# A nanobody against an N6-adenine methyltransferase

The target is a eukaryotic N6-adenine methyltransferase, or possibly one domain of it. The site spans two helical stretches, with neighboring loops and a little strand.

Target sequence: MDSPNEPVASVMDIPRKNRFLARTREKWELNQYWYAPSTIAMLTKEIEEHATKVAFLSTPSVWFSLDNQEIKQRSFFFDVDIQWEKHSNFVNWNYNQPTQIEVKMHHEFDCVVIDPPFVTSEVWAKYAEATLLLLKDGGKIILSTIPENAQILKQMLNVEPQTFQPSVPHLVYQYKFFTNYNSTNFSSVNPEVESC

Starting nanobody: EVQLVESGGGLVQPGRSLTLSCAASGFTIEFGYMGWYRQAPGKQRELVAAIFISFKLYADSVKGRFTISRDNAKNSIYLQMNSLRPEDTALYYCARGYGFFTEEGAVWGQGTQVTVSS

Modelled complex:
């Protein structure tokens, strides 16, 4: 809450603690880097305002942090980390076989949220294939990555960078959020990253 | 500048084959959404085939007869058209889009004519 120049109403209501982060450590062998609590809260706010059935690609922290139980129950998180293998909303999914997804899930989601473990165009292409398989026509995409990927991701997913930057405490790079739609929430500045 | 140039059209007899080519310049097609469309006289342009990375999509009317492919080294896509029918007669366009092909920012070639008749 350190942004004195602009009203950041969405940030003002965001919790500073997160139950997922308290219980789940980053597994560096899987290249896991979690968003900060305030960033997760912004993501969940955005999702709960604009989506009803969401596919979370390598973003379990966001699924677990949803408050709206109807959206949470309809939504699925996709990951290789088998610690969640018994969870009914978990899909054991390896991005190296991006299209190995049950037909019943194809084109069923009105939003896909993406944070791959790597930032290369090869990895992004695999996530893009899965995204287009899962997403309904006209569906929303929220992703985070390095700003250098903006041109290629415009081509792959028709996304553009947003003003609100994610806070990822243990990542040495500064990511941006990208969406294929205009978002009031993401038009604000994240006070935890940069004041101006 | 992004440009698409089609080639390979012509007059062929029913049951024969033809290969269309589309050379792209000004961008790398490897991660782009590319497609073939066709427009017969008096009809709306319709999707024939599309390719994105490993995904291929075909109109029902051409499934099993047409094959889309991509050559990244030549920055080109192709449409192999087998078992051609008179109803395949159309002006064929190569197109590049965003996502699974949106009209915003799409680039179209000039088209190449395919005529299938005795």
């Amino acid at each position: 809450m350190d942004s004195p120049n602009e009203p950041v109403a969405s940030v003002m209501d965001i919790p500073r603690k997160n139950r997922f982060l308290a219980r789940t450590r980053e597994k560096w062998e899987l290249n896991q880097y979690w968003y900060a609590p305030s960033t997760i809260a912004m993501l969940t706010k955005e999702i709960e305002e604009h989506a009803t059935k969401v596919a979370f690609l390598s973003t379990p922290s966001v699924w677990f942090s949803l408050d709206n139980q109807e959206i949470k129950q309809r939504s699925f998180f996709f990951d290789v980390d088998i610690q969640w293998e018994k969870h009914s909303n978990f899909v054991n999914w390896n991005y190296n076989q991006p299209t190995q997804i049950e037909v019943k899930m194809h084109h069923e989601f009105d939003c896909v949220v993406i944070d791959p473990p790597f930032v290369t165009s090869e990895v992004w292409a695999k996530y893009a294939e899965a995204t287009l398989l899962l997403l309904k026509d006209g569906g929303k995409i929220i992703l985070s990555t390095i700003p250098e990927n903006a041109q290629i991701l415009k081509q792959m997913l028709n996304v553009e960078p947003q003003t609100f930057q994610p806070s990822v405490p243990h990542l040495v790079y500064q990511y941006k959020f990208f969406t294929n739609y205009n978002s009031t929430n993401f038009s604000s500045v994240n006070p935890e990253v940069e004041s101006c | 500048e992004v440009q698409l140039v089609e080639s390979g059209g012509g007059l062929v007899q029913p049951g024969r084959s033809l290969t269309l080519s589309c050379a792209a310049s000004g961008f790398t097609i490897e991660f782009g959404y590319m497609g073939w469309y066709r427009q017969a006289p008096g009809k709306q342009r319709e999707l024939v085939a599309a390719i994105f990375i490993s995904f291929k999509l075909y109109a029902d009317s051409v499934k099993g007869r047409f094959t889309i492919s991509r050559d990244n080294a030549k920055n080109s896509i192709y449409l192999q058209m087998n078992s051609l029918r008179p109803e395949d007669t159309a002006l064929y366009y190569c197109a590049r889009g965003y996502g699974f092909f949106t009209e915003e920012g799409a680039v179209w070639g000039q088209g190449t004519q395919v005529t299938v008749s005795s």

None of these binders was made or assayed; structures and binding effects alike are predictions. Numbering is sequential along each chain and follows no antibody scheme.

At the start, binder Phe31 and Tyr33 in CDR1 both reach target Met156. CDR2 lies along the target helix bearing Ala125, Glu129 and Leu132, while CDR3 meets target Leu132, Lys154 and Asn158. Each round mutates the current lead, initially this design.

## CDR3 and its neighboring loops

Round 1 is Ile53→Tyr + Tyr98→Leu: a far worse binder, by prediction. Binder Ile53 had rested against target Ala125 and Glu129, and binder Tyr98 against target Lys154 and Asn158. The variant cannot be placed reliably. Crowding at 53 or losing the ring at 98 could be responsible.

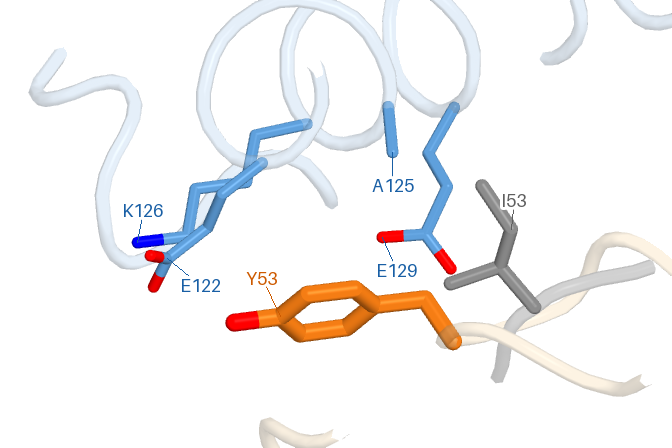
Ile53→Tyr, with the old side chain gray, the new one orange, and target Glu122, Ala125, Lys126 and Glu129 blue. In every panel, a dashed line is a polar contact in that particular model; only those that persist from model to model count as bonds in the text.

In round 2, Gly99→Pro improves predicted affinity for the target. Glycine only grazed target Gln155, Met156 and Asn158, whereas proline sits against Met156, Leu157 and Asn158. Binder Tyr98 trades target Lys154 for a hydrogen bond to Asn158, and binder Phe100 gains target Ile141 and Leu157. Proline plausibly adds nonpolar surface while restraining the loop. This becomes the current lead.

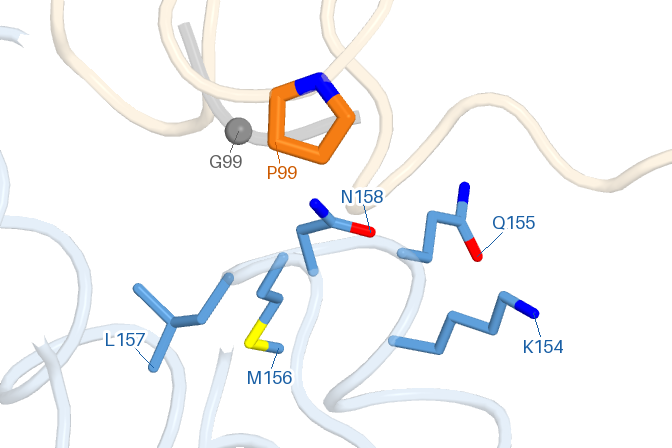
Gly99→Pro beside the target stretch from Lys154 to Asn158.

When Gly32→Asn is introduced in round 3, modelled binding holds steady. Glycine had no persistent partner, and asparagine merely brushes target Gln155, apparently too lightly to matter. The lead keeps Gly32.

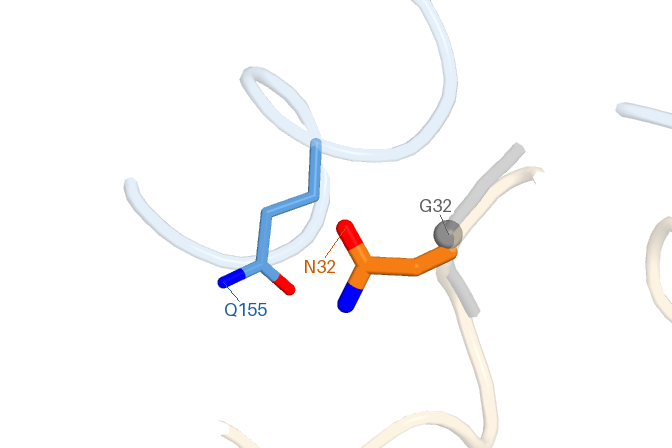
Gly32→Asn near target Gln155.

The takeaway for round 4, Phe101→Ser, is that predicted binding stays about level. Serine gives up the ring's contact with target Leu132. Binder Phe100 picks up target Thr131 and Leu135, while binder Tyr33 releases target Met156 and binder Tyr98 loses its hydrogen bond. These changes may offset one another, and the lead stands.

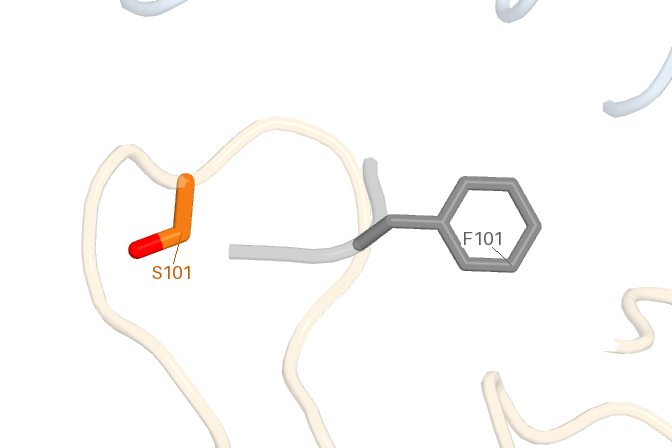
Phe101→Ser, with the old binder laid onto the new pose.

## The aromatics facing target Met156

After Phe31→Leu + Phe52→Ile in round 5, the nanobody is expected to bind far more loosely. Binder Phe31 had touched target Ser121, Ala125, Ile152 and Met156, and binder Phe52 target Ala128, Leu132 and Met156. No dependable binding mode emerges. Each ring bridged the two helices, which smaller aliphatic groups may fail to do, but their effects are not separated here.

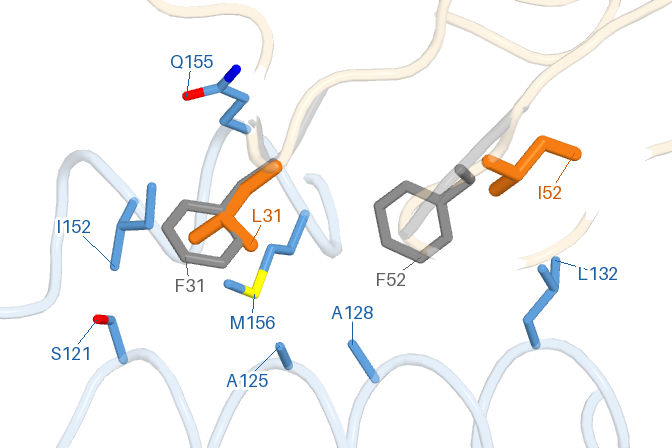
Phe31→Leu + Phe52→Ile laid onto the earlier pose, with target Ala125, Ala128, Leu132, Ile152 and Met156.

Round 6 is Phe31→Asn: a much worse predicted binder. This mutation alone leaves the nanobody without a trustworthy placement. A small polar amide is presumably a poor substitute for a ring lying against target Ala125, Ile152 and Met156.

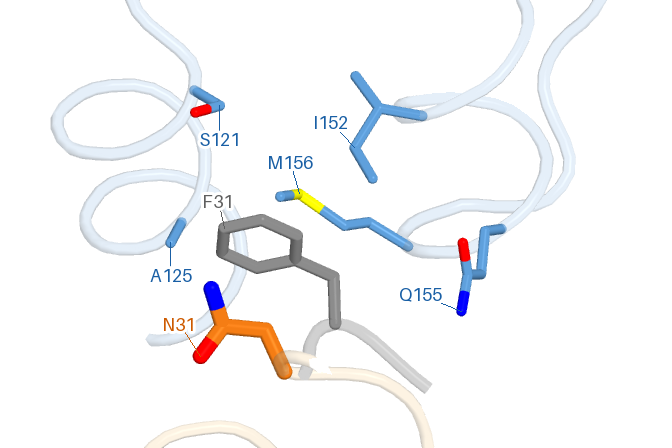
Phe31→Asn laid onto the earlier pose, among target Ser121, Ala125, Ile152, Gln155 and Met156.

## Binder positions 99, 33 and 55

In round 7, Pro99→Trp greatly weakens computed affinity. The indole keeps target Leu157 but leaves Met156 and Asn158 for Thr131, Leu132, Leu135 and Ile141. Binder Phe100 loses target Ile141 and Leu157, and binder Tyr98 its hydrogen bond. Tryptophan seems to win its contacts at its neighbors' expense.

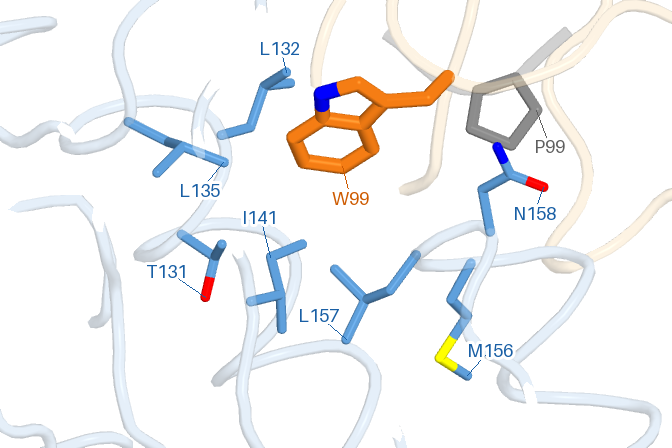
Pro99→Trp with target Thr131, Leu132, Leu135, Ile141 and Met156 to Asn158.

When Tyr33→Ser + Phe55→Arg enters the current lead in round 8, predicted binding declines sharply. Binder Tyr33 had leaned on target Met156 and hydrogen-bonded to its backbone, while binder Phe55 covered target Thr99, Glu129, Leu132 and Leu133. The variant's position is uncertain. Serine may be too short, or arginine's charge unwelcome beside the leucines, or both.

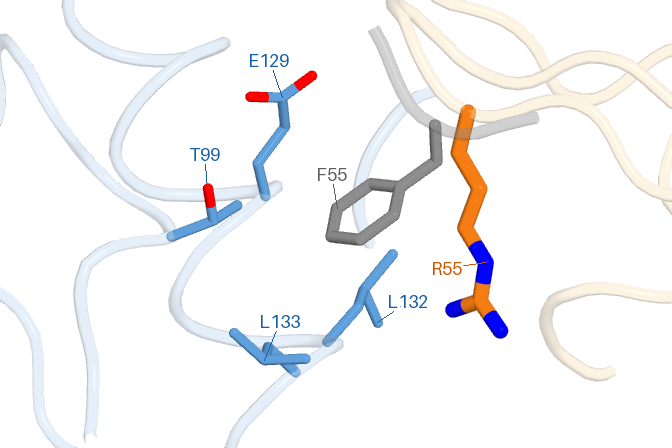
Phe55→Arg with target Thr99, Glu129, Leu132 and Leu133.

For round 9, Pro99→Leu, the upshot is that modelled binding holds steady. Leucine only skims target Leu132, Leu135, Ile141, Met156 and Leu157. Binder Tyr98 loses its hydrogen bond, and binder Phe100 moves from target Ile141 and Leu157 to Leu135, Lys136 and Asp137. That new footing may compensate, so proline's rigidity does not look essential. The lead retains Pro99.

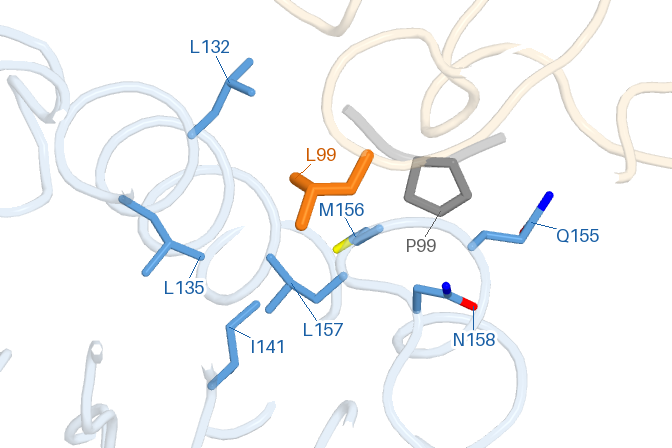
Pro99→Leu with target Leu132, Leu135, Ile141 and Gln155 to Asn158.

After Phe55→Ser in round 10, the nanobody is predicted to bind more loosely. Serine hydrogen-bonds to target Glu129 through both backbone and side chain, but abandons target Thr99, Leu132 and Leu133. Binder Tyr33 and Tyr98 also lose their hydrogen bonds. The new polar contacts apparently cannot replace the hydrophobic cover.

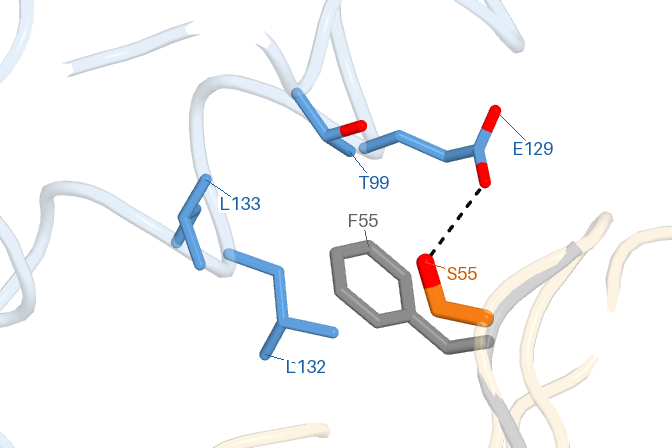
Phe55→Ser with target Thr99, Glu129, Leu132 and Leu133.

Round 11 is Tyr33→Trp: a worse binder, as modelled. Tryptophan preserves both the packing and the backbone hydrogen bond with target Met156, yet the nanobody shifts. Although new contacts form elsewhere, binder Phe31 leaves target Ile152, and binder Ser54 loses its backbone bond to target Glu129. Accommodating the larger ring probably disturbs the other anchors.

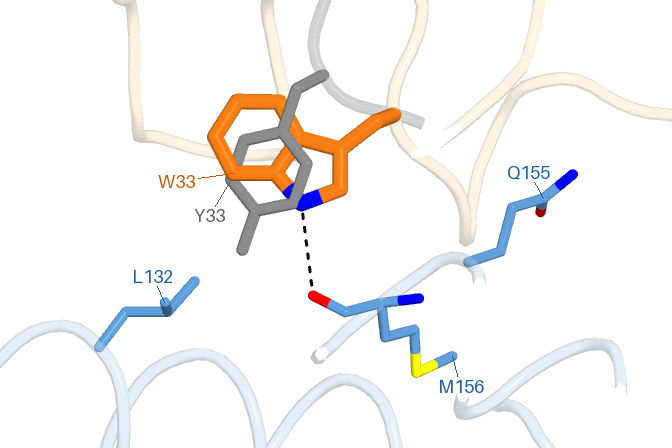
Tyr33→Trp with target Leu132, Gln155 and Met156.

## The CDR1 and CDR3 sides of the interface

In round 12, Phe31→Asp + Gly32→Tyr severely weakens predicted affinity. No convincing complex is obtained. A carboxylate in the largely nonpolar patch around target Ile152 and Met156 is probably costly, in keeping with round 6, though the added tyrosine could contribute.

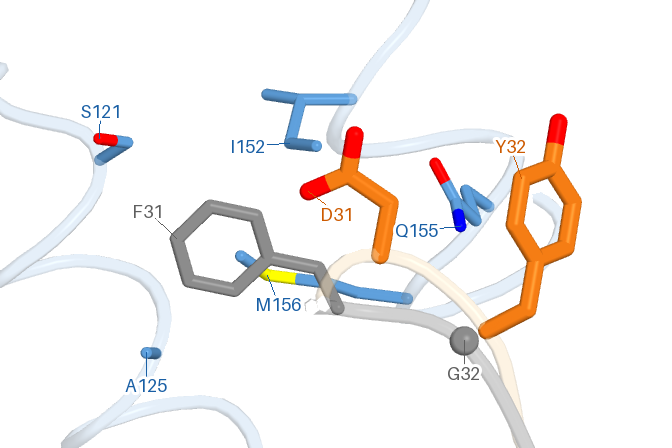
Phe31→Asp + Gly32→Tyr laid onto the earlier pose, with target Ser121, Ala125, Ile152, Gln155 and Met156.

When Phe100→Leu is introduced in round 13, computed binding declines steeply. The ring had nestled against target Leu132, Ile141 and Leu157. Leucine is also hydrophobic but may fit that surface poorly; with no reliable placement for the variant, the contacts cannot settle the cause.

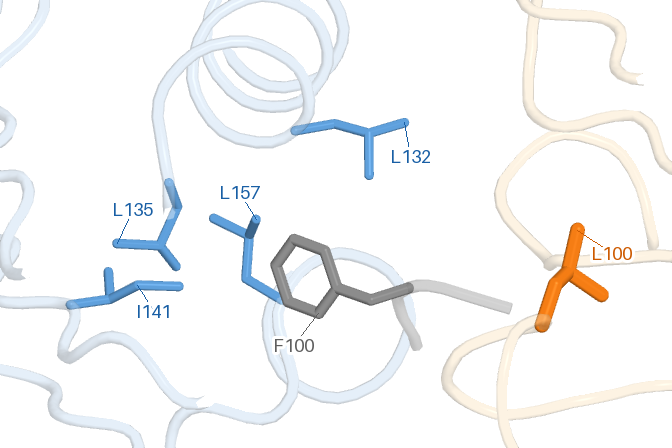
Phe100→Leu laid onto the earlier pose, with target Leu132, Leu135, Ile141 and Leu157.

## CDR2 along the target's Glu129 helix

The takeaway for round 14, Phe55→Leu + Phe101→Ser, is that predicted binding improves. Binder Leu55 keeps the ring's partners, target Thr99, Glu129, Leu132 and Leu133, while binder Ser101 has no lasting contact. The changes elsewhere repeat round 4, where Ser101 alone was neutral. That points to leucine, alone or together with serine, although the contacts do not show why it is preferred. Both mutations join the current lead.

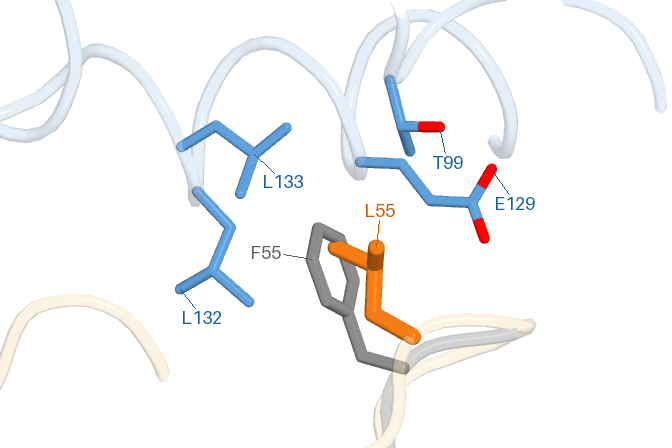
Phe55→Leu with target Thr99, Glu129, Leu132 and Leu133.

After Phe52→Leu + Ile53→Val in round 15, the nanobody is expected to bind less tightly. Binder Val53 still meets target Ala125 and Glu129, while binder Leu52 holds target Ala128 and Leu132 but misses Met156. Binder Leu55 also slips off target Thr99 and Leu133. The broken bridge between helices is a plausible cause, though valine may share the blame.

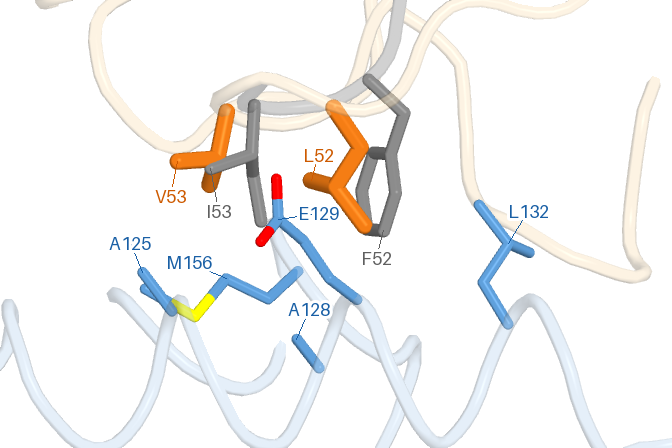
Phe52→Leu + Ile53→Val with target Ala125, Ala128, Glu129, Leu132 and Met156.

## Binder position 100

Round 16 is Phe100→Gly: a far better binder, by prediction. The ring's contacts with target Thr131, Leu132, Leu135, Ile141 and Leu157 give way to a backbone-to-backbone hydrogen bond with target Gly138. Having no side chain probably lets the main chain approach that loop. Binder Tyr33, Phe52 and Ile53 gain target Leu132, Glu129 and Met156 respectively, while binder Phe31 loses target Ala125 and binder Leu55 loses target Leu132. This becomes the current lead.

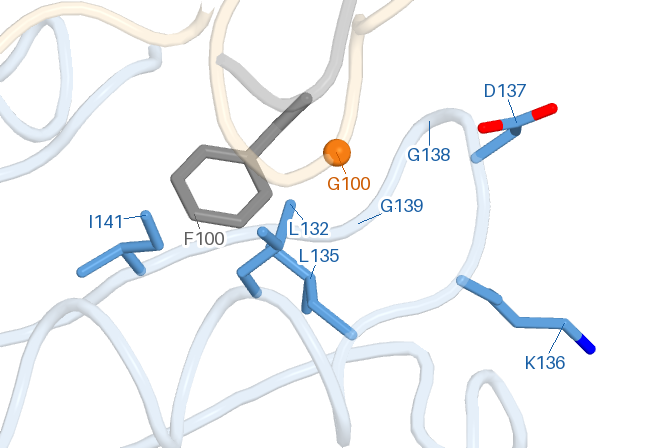
Phe100→Gly with target Leu132, Ile141 and the loop from Leu135 to Gly139.

In round 17, Gly100→Leu greatly weakens predicted affinity. Leucine lies against target Leu132 and Leu135, but the bond to target Gly138 disappears, as do the contacts just gained by binder Tyr33, Phe52 and Ile53. This supports the idea that bulk here holds the backbone away. The lead keeps Gly100.

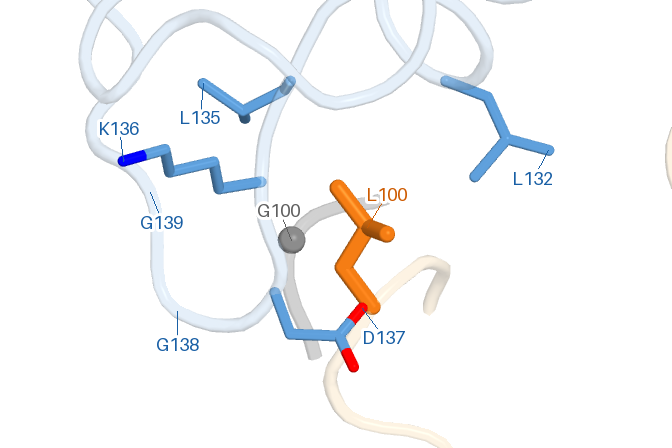
Gly100→Leu with target Leu132 and the loop from Leu135 to Gly139.

## The whole interface

The best of the series is the round 16 design, carrying Phe55→Leu + Gly99→Pro + Phe100→Gly + Phe101→Ser. It is predicted to bind far better than the start, with a confidently modelled interface.

Final nanobody: EVQLVESGGGLVQPGRSLTLSCAASGFTIEFGYMGWYRQAPGKQRELVAAIFISLKLYADSVKGRFTISRDNAKNSIYLQMNSLRPEDTALYYCARGYPGSTEEGAVWGQGTQVTVSS

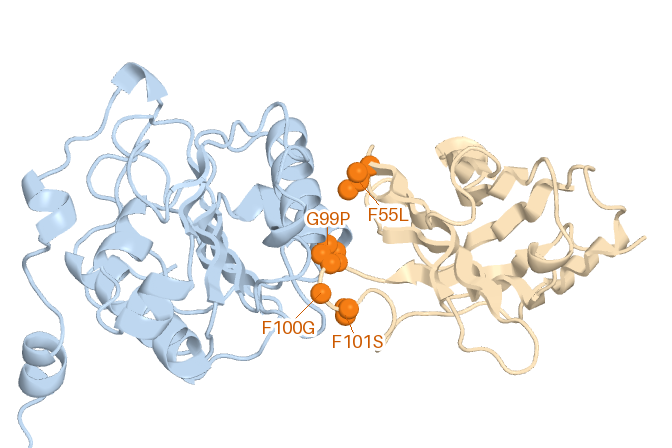
The final complex, with the target pale blue, the binder pale orange, and side chains that differ from the start as orange spheres.

The predictions favor hydrophobic cover across the two target helices. On the binder, that means Phe31 against target Ile152 and Met156, Phe52 spanning target Leu132 and Met156, tyrosine in preference to tryptophan at 33, and medium-sized aliphatic groups at 53 and 55. The evidence for 52 and 53 comes only from paired mutations. Binder Ser54 hydrogen-bonds to target Glu129, and binder Arg96 to the backbone of target Gln155, though neither was varied.

In CDR3, they favor Tyr98 followed by proline, with leucine about as good at 99, and then a glycine whose backbone can reach target Gly138. Binder position 101 needs no ring. They argue against polar replacements at 31 and 55, trimming 52 and 53 together, tryptophan at 99, and a bulky side chain at 100, particularly leucine.